The starting design is a 67-residue helical minibinder modelled against a putative gamma-glutamylcyclotransferase from Aspergillus, possibly one domain of that protein. All structures and binding effects here are computed, and none comes from an experiment.

Target sequence: MVRSLIRAAENPPDLTTPYRPSFRDVLYFFYGTLMDPKTLAHVLGRSDTPELRRCCIFAHKIMLWGEYPALVEGPLEQTVHGVVGKIKSAKEVGRLVSYETDVYRVDGCTVWFDDGSSSYAETFVWCDDVSLLRDGSFDLRDWLLKRKELEIQEGK

Starting design: NRPAMRELYAQLYANRGTMFVKKIVEAVKSGDEDRIQRAIKVLKQPFPGASDDEIRAVVEQFIADNP

A model of the two together, with the target as the first chain:
Amino acid sequence: MVRSLIRAAENPPDLTTPYRPSFRDVLYFFYGTLMDPKTLAHVLGRSDTPELRRCCIFAHKIMLWGEYPALVEGPLEQTVHGVVGKIKSAKEVGRLVSYETDVYRVDGCTVWFDDGSSSYAETFVWCDDVSLLRDGSFDLRDWLLKRKELEIQEGK
Amino acid sequence: NRPAMRELYAQLYANRGTMFVKKIVEAVKSGDEDRIQRAIKVLKQPFPGASDDEIRAVVEQFIADNP
Repeated sequence: MVRSLIRAAENPPDLTTPYRPSFRDVLYFFYGTLMDPKTLAHVLGRSDTPELRRCCIFAHKIMLWGEYPALVEGPLEQTVHGVVGKIKSAKEVGRLVSYETDVYRVDGCTVWFDDGSSSYAETFVWCDDVSLLRDGSFDLRDWLLKRKELEIQEGK
Repeated sequence: NRPAMRELYAQLYANRGTMFVKKIVEAVKSGDEDRIQRAIKVLKQPFPGASDDEIRAVVEQFIADNP
């Protein structure tokens, strides 16, 4: 159910970790609708607003799948701006995976903060046919405004 | 300088296996000077006092340590 057909081609991660890991808090990078703290809190099943920190990643670019952003490989110098939030349980990861569905997969990324520091994070990368994507950019405020306008029209 | 280069190495190590670090490593391994210089330019942003040679040496050491 929760497990989409995400291939097991995870990046070769830190092979210096010799233990069977239990869940540890992990940062997730968000570049689309989950940058909205209310949406993220709802998806995670949290009653409080998640703490989010602005950052960027390199070597990726945004394309569009309909109205939604899709993260794909890009030139090394290409940046994508977003936010990170701390994910605190396997249950929360499962909820994120269900929200994104099987057209995205979880992959490791390097996030860079304004002060020049970096951290390892997880993110959702496009995992389906790239021919479904088109060039474009995603703007959360524009997306939220369009959603609000549709709600007003439907409420009339 | 030396403390900044230790920090760069630590960042590469903590992030090994990501697309970012993969592309850095691939650029340096390629021997293509244009690709190498673009990678160095990206890595110089948080380390503005570091020379190109210092950054390159750190990446080469990282590659040697993490085959």

The binder lies across several target strands and neighboring loops. Its first helix brings Q11 to target W112 and N15 to target T110 and Y120, and the following loop places T18 beside target G108 and C109. From the second helix, M19, F20, K23 and I24 cover a surface that includes target F58, H60, E73 and L76. The third helix sets V42 against target F58 and E77, and P46 against target W112 and G116.

Each new design is made from the working design, the best so far, and compared with it.

## Design 1: positions 15 and 16

Binder N15 hydrogen-bonds to target T110 and touches Y120, while binder R16 has no lasting target contact. What follows from N to S at position 15 with R to K at position 16?

Prediction: Binding is weaker in the calculation. S15 keeps the hydrogen bond but no longer reaches Y120, and binder T18 loses its own bond to T110. K16 stays out of contact. The shorter serine may be responsible, though neither substitution is tested alone.

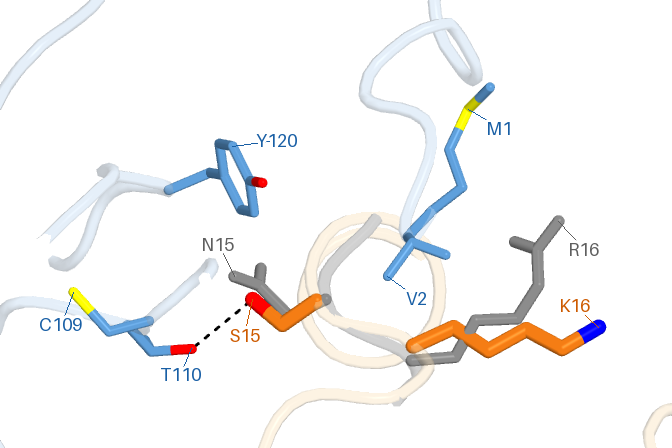
N to S at 15 and R to K at 16 near target C109, T110 and Y120, with old side chains gray, new ones orange and target residues blue. The close-ups each come from a single predicted structure, whose polar contacts are dashed; the discussion ignores those that don't recur across predictions.

## Design 2: positions 11 and 39

Binder Q11 rests on target W112, and binder A39 grazes target L76. How does Q to K at position 11 fare together with A to G at position 39?

Prediction: The pair is disfavored by the calculation. K11 trades W112 for a hydrogen bond to target S118, G39 still grazes L76, and binder V42 loses contact with target E77. Glycine may loosen the third helix.

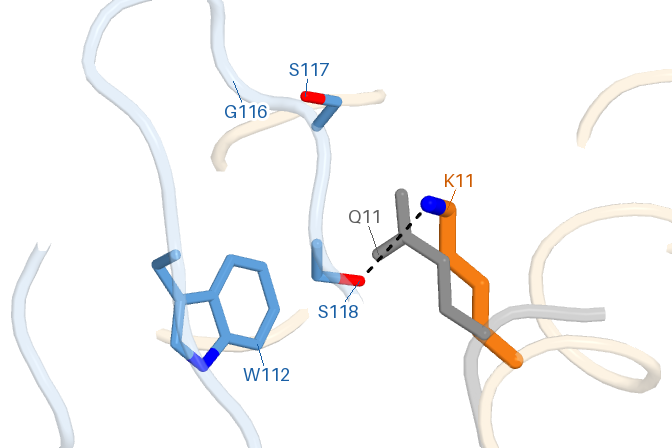
Q to K at 11, with target W112, G116, S117 and S118.

## Design 3: position 18

Binder T18 nestles against target G108, C109 and Y120 and hydrogen-bonds to T110. What does T to M at position 18 do?

Prediction: It is expected to reduce affinity sharply, and the binder cannot be placed reliably. Methionine is longer and has no hydroxyl, so it probably suits this close, polar contact poorly.

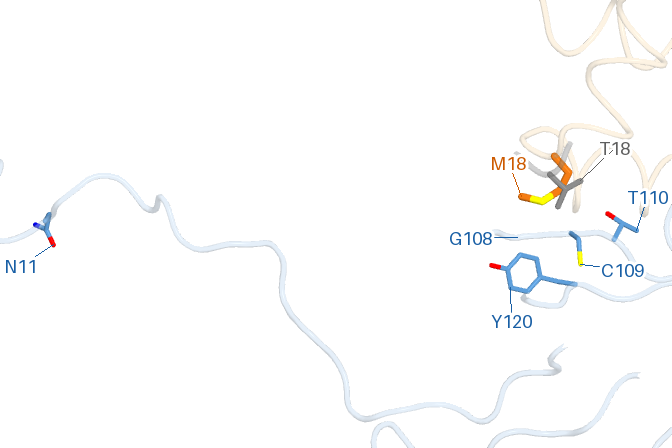
T to M at 18, with target G108, C109, T110 and Y120.

## Design 4: position 11

Binder Q11 lies against the indole ring of target W112. What is the effect of Q to H at position 11?

Prediction: The calculation strongly disfavors it. H11 keeps W112, adds target T110 and hydrogen-bonds to target S118. These contacts do not explain the decline.

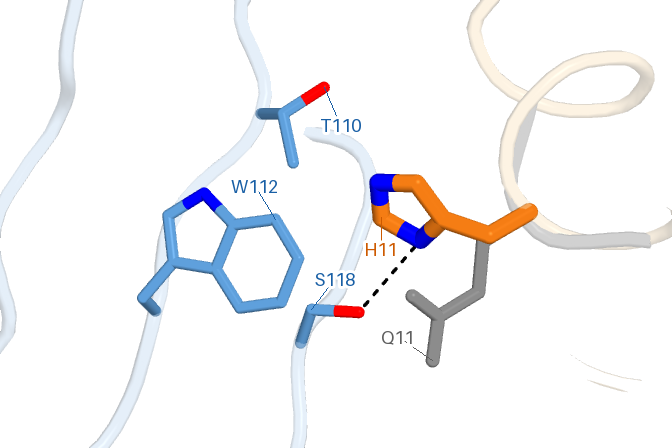
Q to H at 11, with target T110, W112 and S118.

## Design 5: positions 17, 19, 20 and 22

Binder M19 touches target H60 and E73, and binder F20 meets target F58, L76, T110 and W112. Binder G17 and K22 make no steady contact. What comes of G to L at position 17, M to T at 19, F to L at 20 and K to Y at 22?

Prediction: The set is predicted to be very harmful, leaving no dependable binding arrangement. Losing the central aromatic ring is a plausible cause, as is replacing a flexible loop glycine, but the effects cannot be separated.

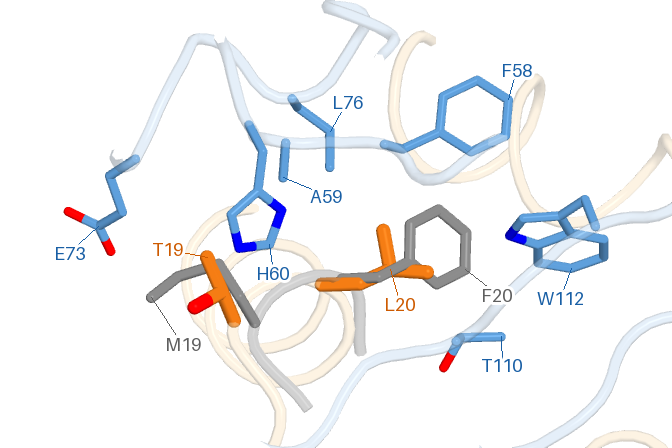
F to L at 20 and M to T at 19, with target F58, H60, E73, L76 and W112.

## Design 6: position 18

Binder T18 combines a hydrogen bond to target T110 with close contact at G108, C109 and Y120. How does T to N at position 18 compare?

Prediction: Predicted binding is much weaker, and the complex becomes uncertain. Asparagine can form hydrogen bonds, so polarity alone seems insufficient. Together with the methionine result, this suggests that threonine's compact, branched shape matters.

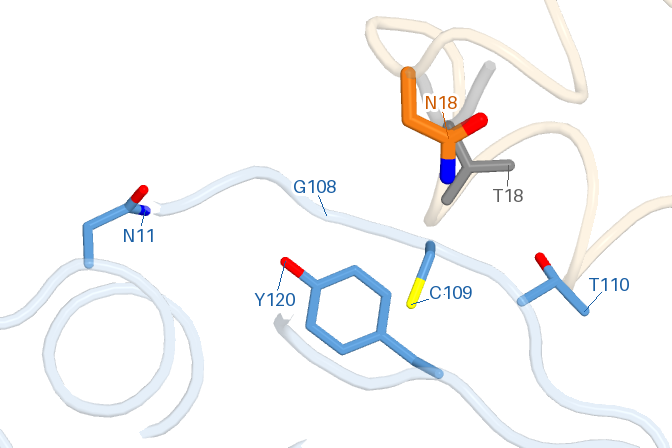
T to N at 18, with target G108, C109, T110 and Y120.

## Design 7: position 11

Binder Q11 contacts target W112. What happens with Q to K at position 11 by itself?

Prediction: The substitution is predicted to be harmless but brings no clear gain, so Q11 stays. K11 again exchanges W112 for a hydrogen bond to target S118, apparently an even trade. This points to the glycine at 39, alone or in combination, as the liability in design 2.

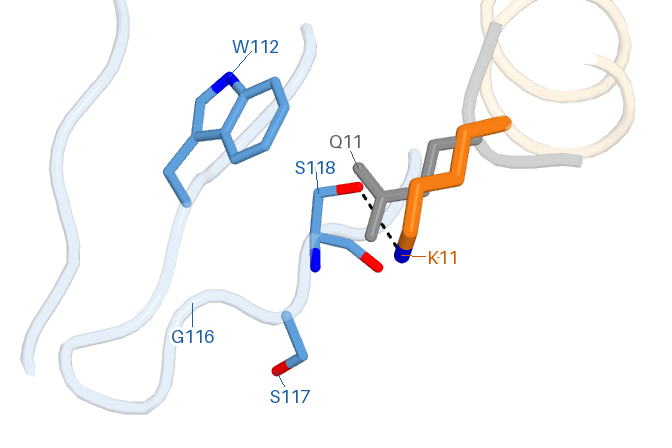
Q to K at 11, with target W112, G116, S117 and S118.

## Design 8: position 42

Binder V42 sits against target F58 and E77. What does the calculation make of V to E at position 42?

Prediction: It is heavily disfavored, with no trustworthy placement of the binder. Glutamate would put a negative charge beside both the nonpolar F58 ring and the acidic E77, a likely double mismatch.

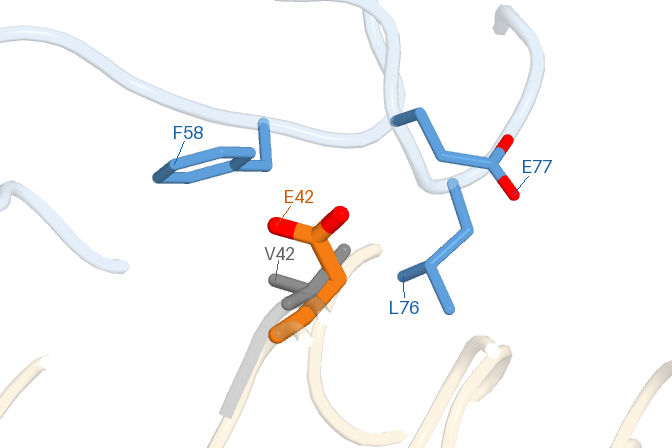
V to E at 42, with target F58, L76 and E77.

## Design 9: position 42

Binder V42 offers a small, branched side chain to target F58 and E77. What results from V to L at position 42?

Prediction: Leucine is expected to enhance affinity, and this becomes the working design. L42 keeps both contacts and extends to target L76, while binder R38 now touches E77. The longer nonpolar side chain probably fills the space by F58 and L76 more completely.

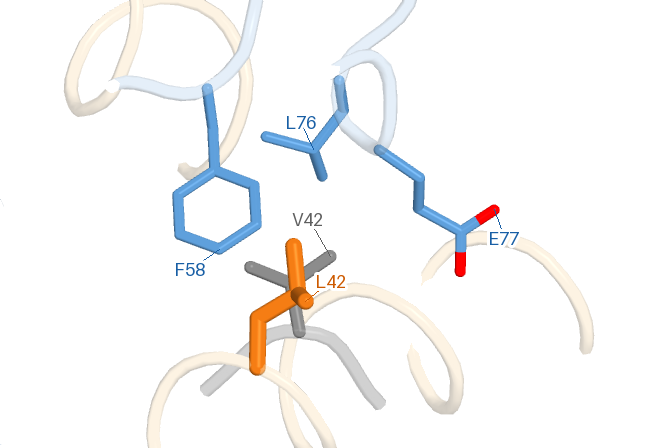
V to L at 42, with target F58, L76 and E77.

## Design 10: positions 19 and 46

In the working design, binder M19 touches target A59, H60 and E73, and binder P46 touches target W112 and G116. How do M to L at position 19 and P to F at position 46 fare?

Prediction: The calculation favors the pair, and both are carried forward. L19 keeps methionine's partners, while F46 adds target F58. Binder F47 now meets W112, and binder Q11 reaches target S118. A larger aromatic cluster may explain the gain, although neither substitution is isolated.

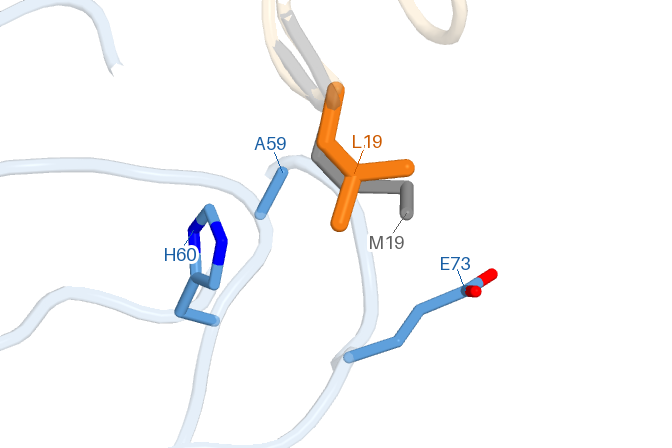
M to L at 19, with target A59, H60 and E73.

## Design 11: position 15

Binder N15 hydrogen-bonds to target T110 and leans on Y120. What is the effect of N to H at position 15?

Prediction: Computed binding is far weaker. H15 retains those contacts, adds target S119 and hydrogen-bonds to the Y120 backbone. However, binder Q11 loses target S118 and binder F47 loses target W112. In this setting, the local gain may come at the expense of fit elsewhere.

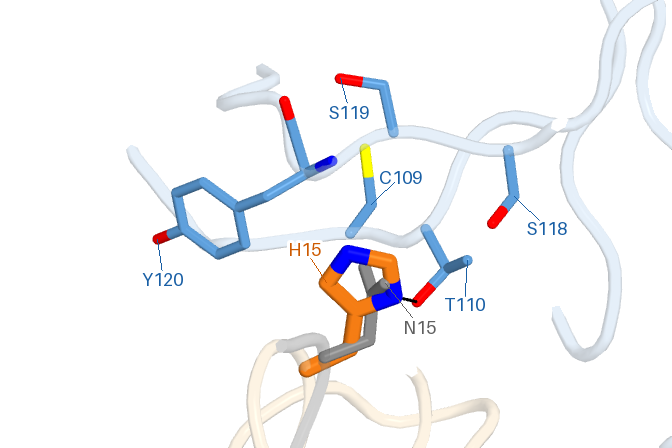
N to H at 15, with target T110, S118, S119 and Y120.

## Design 12: position 46

Binder F46 lies against target F58, W112 and G116. What follows from F to N at position 46?

Prediction: The substitution is predicted to be harmful. N46 still touches W112 and G116 but loses F58, and binder F47 parts from W112. A small amide probably cannot span the target's aromatic side chains as a ring does.

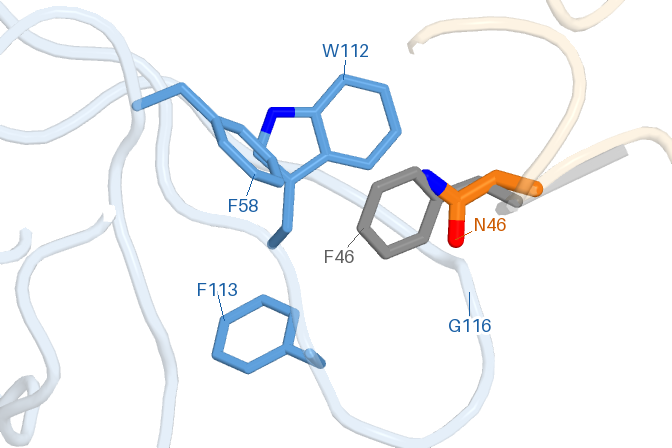
F to N at 46, with target F58, W112 and G116.

## Design 13: positions 11, 15, 46 and 48

Binder Q11 touches target W112 and hydrogen-bonds to S118, binder N15 engages target T110 and Y120, and binder F46 meets target F58, W112 and G116. Binder P48 has no regular partner. What comes of Q to F at position 11, N to H at 15, F to Y at 46 and P to N at 48?

Prediction: Predicted binding is stronger, and all four enter the working design. F11 covers T110 and W112, giving up S118, while binder F20 loses its T110 contact. H15 keeps asparagine's contacts and adds target S119, Y46 retains phenylalanine's partners, and N48 stays clear of the target.

No single substitution can take the credit. Since H15 alone is strongly disfavored, its effect seems to depend on the accompanying changes, perhaps on F11 one helical turn away.

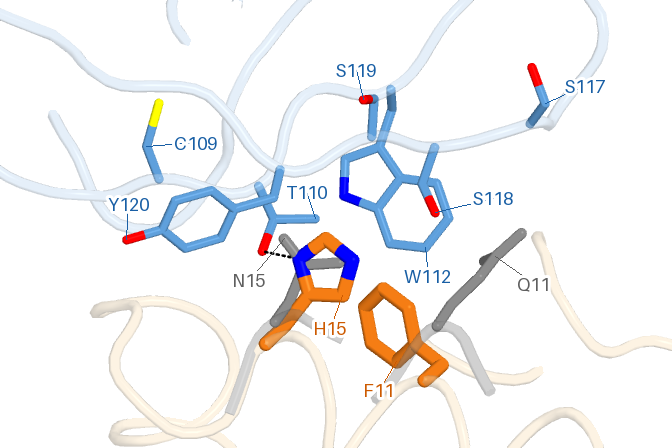
N to H at 15 and Q to F at 11, with target T110, W112, S119 and Y120.

## Design 14: position 20

Binder F20 now sits among target F58, L76 and W112. What does F to R at position 20 do?

Prediction: A large loss of affinity is expected, and no reliable complex emerges. Arginine would bring a charge into a nonpolar patch, which probably suits a phenyl ring much better.

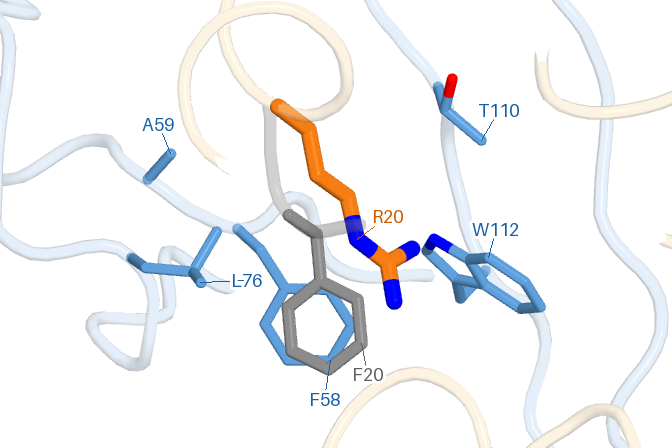
F to R at 20, with target F58, L76 and W112.

## Design 15: positions 14, 20, 23 and 39

Binder F20 contacts target F58, L76 and W112. Binder K23 runs along target A59 and L76 and forms a salt bridge with E73. Binder A14 and A39 only brush target Y120 and L76, respectively. How do A to K at position 14, F to Y at 20, K to H at 23 and A to Y at 39 fare?

Prediction: Together they are strongly disfavored, and the binder's position is unresolved. Histidine could forfeit the salt bridge, tyrosine at 20 could bury a hydroxyl, and the larger residues at 14 and 39 could crowd the interface. Any of these might contribute.

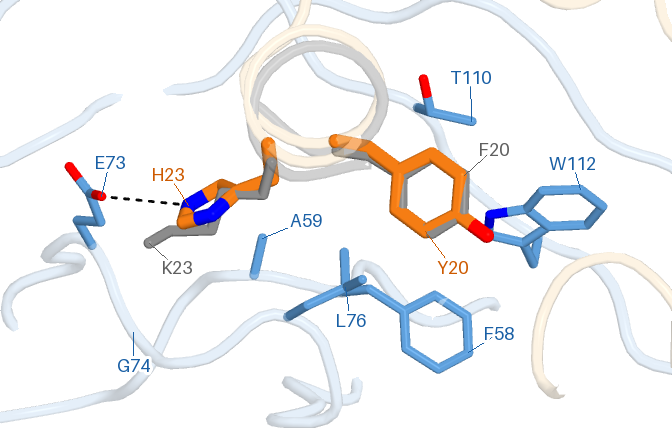
K to H at 23 and F to Y at 20, with target F58, A59, E73, L76 and W112.

## Design 16: positions 15, 19, 20 and 47

Binder H15 engages target T110, S119 and Y120, and binder L19 touches target A59, H60 and E73. Binder F20 and F47 both meet target W112, with F20 also against F58 and L76. What results from H to R at position 15, L to I at 19, F to V at 20 and F to L at 47?

Prediction: Modelled binding is much weaker, without a credible docked arrangement. Removing the rings around W112 may leave gaps, though the changes at 15 and 19 could also matter.

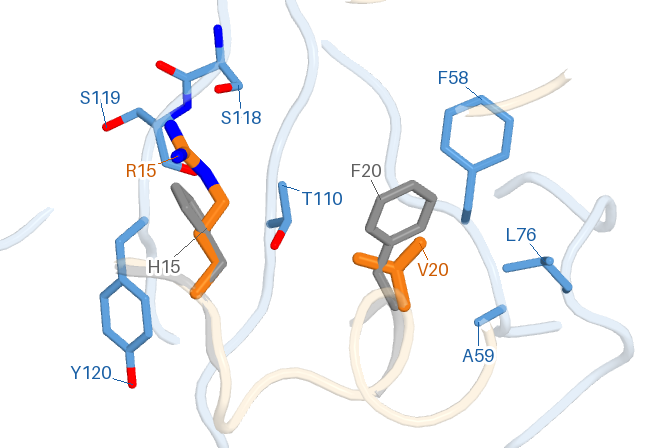
H to R at 15 and F to V at 20, with target F58, L76, T110, S119 and Y120.

## Design 17: positions 39 and 46

Binder A39 lies at the edge of target L76, and binder Y46 rests against target F58, W112 and G116. What is the effect of A to E at position 39 with Y to M at position 46?

Prediction: The pair is predicted to be highly harmful, and the bound geometry is in doubt. Methionine lacks the flat aromatic face, and glutamate brings a charge near L76. Either or both could be the cause.

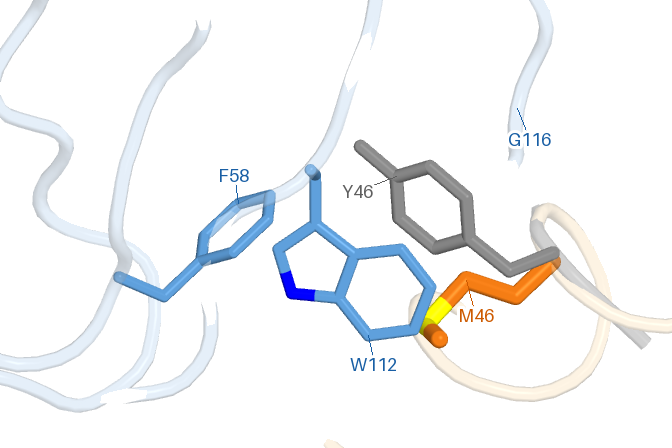
Y to M at 46, with target F58, W112 and G116.

## Design 18: positions 20 and 23

Binder F20 touches target F58, L76 and W112, while binder K23 contacts target A59 and L76 and pairs with E73. What follows from F to N at position 20 with K to R at position 23?

Prediction: Affinity is expected to fall steeply, and the calculation finds no convincing fit. Arginine preserves the positive charge, so the small, polar N20 is the likelier cause, though this remains an inference.

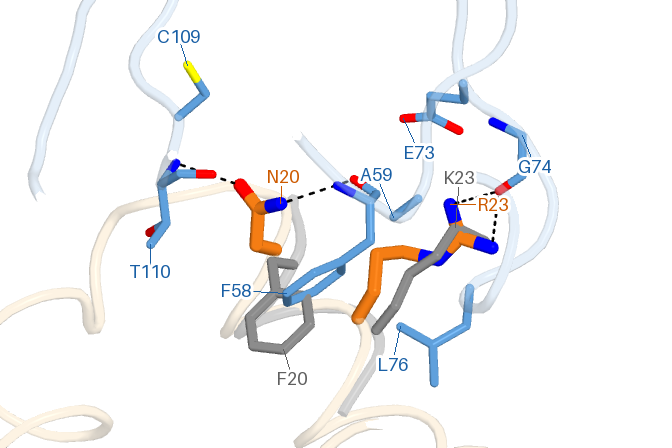
F to N at 20 and K to R at 23, with target F58, A59, E73 and L76.

## The final design

Design 13 is the best overall, with a confidently modelled interface and much stronger predicted binding than the starting design. It carries Q to F at position 11, N to H at 15, M to L at 19, V to L at 42, P to Y at 46 and P to N at 48.

Final sequence: NRPAMRELYAFLYAHRGTLFVKKIVEAVKSGDEDRIQRAIKLLKQYFNGASDDEIRAVVEQFIADNP

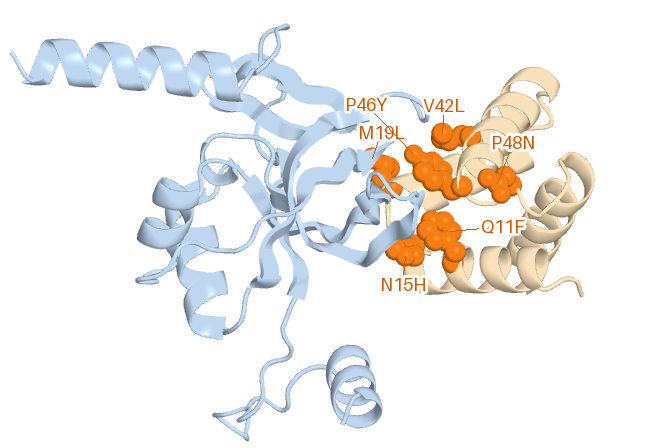
The whole final complex, with the target pale blue, the binder pale orange and side chains that differ from the start as orange spheres.

## What this target wants

The predictions favor nonpolar and aromatic cover for target F58, L76 and W112. Phenylalanine at binder position 20 spans this patch, and every design replacing it fares far worse, although only arginine is tested alone. Leucine is preferred to valine at 42, and phenylalanine or tyrosine suits 46. Binder F11, I24 and F47 complete the cover.

Along target G108 to T110 and Y120, the predictions favor threonine at binder position 18, with its compact shape and hydrogen bond. Position 15 also bonds to T110, but histidine there is favored only in the company of F11, Y46 and N48. At the acidic rim, the final model pairs binder K23 with target E73 and binder R38 with target E77, while binder L19 lies over target A59 and H60.

The calculations argue against arginine at 20, glutamate at 42, asparagine at 46, methionine or asparagine at 18, histidine introduced alone at 11 or 15, and probably glycine at 39. As those histidines show, extra contacts do not guarantee stronger predicted binding.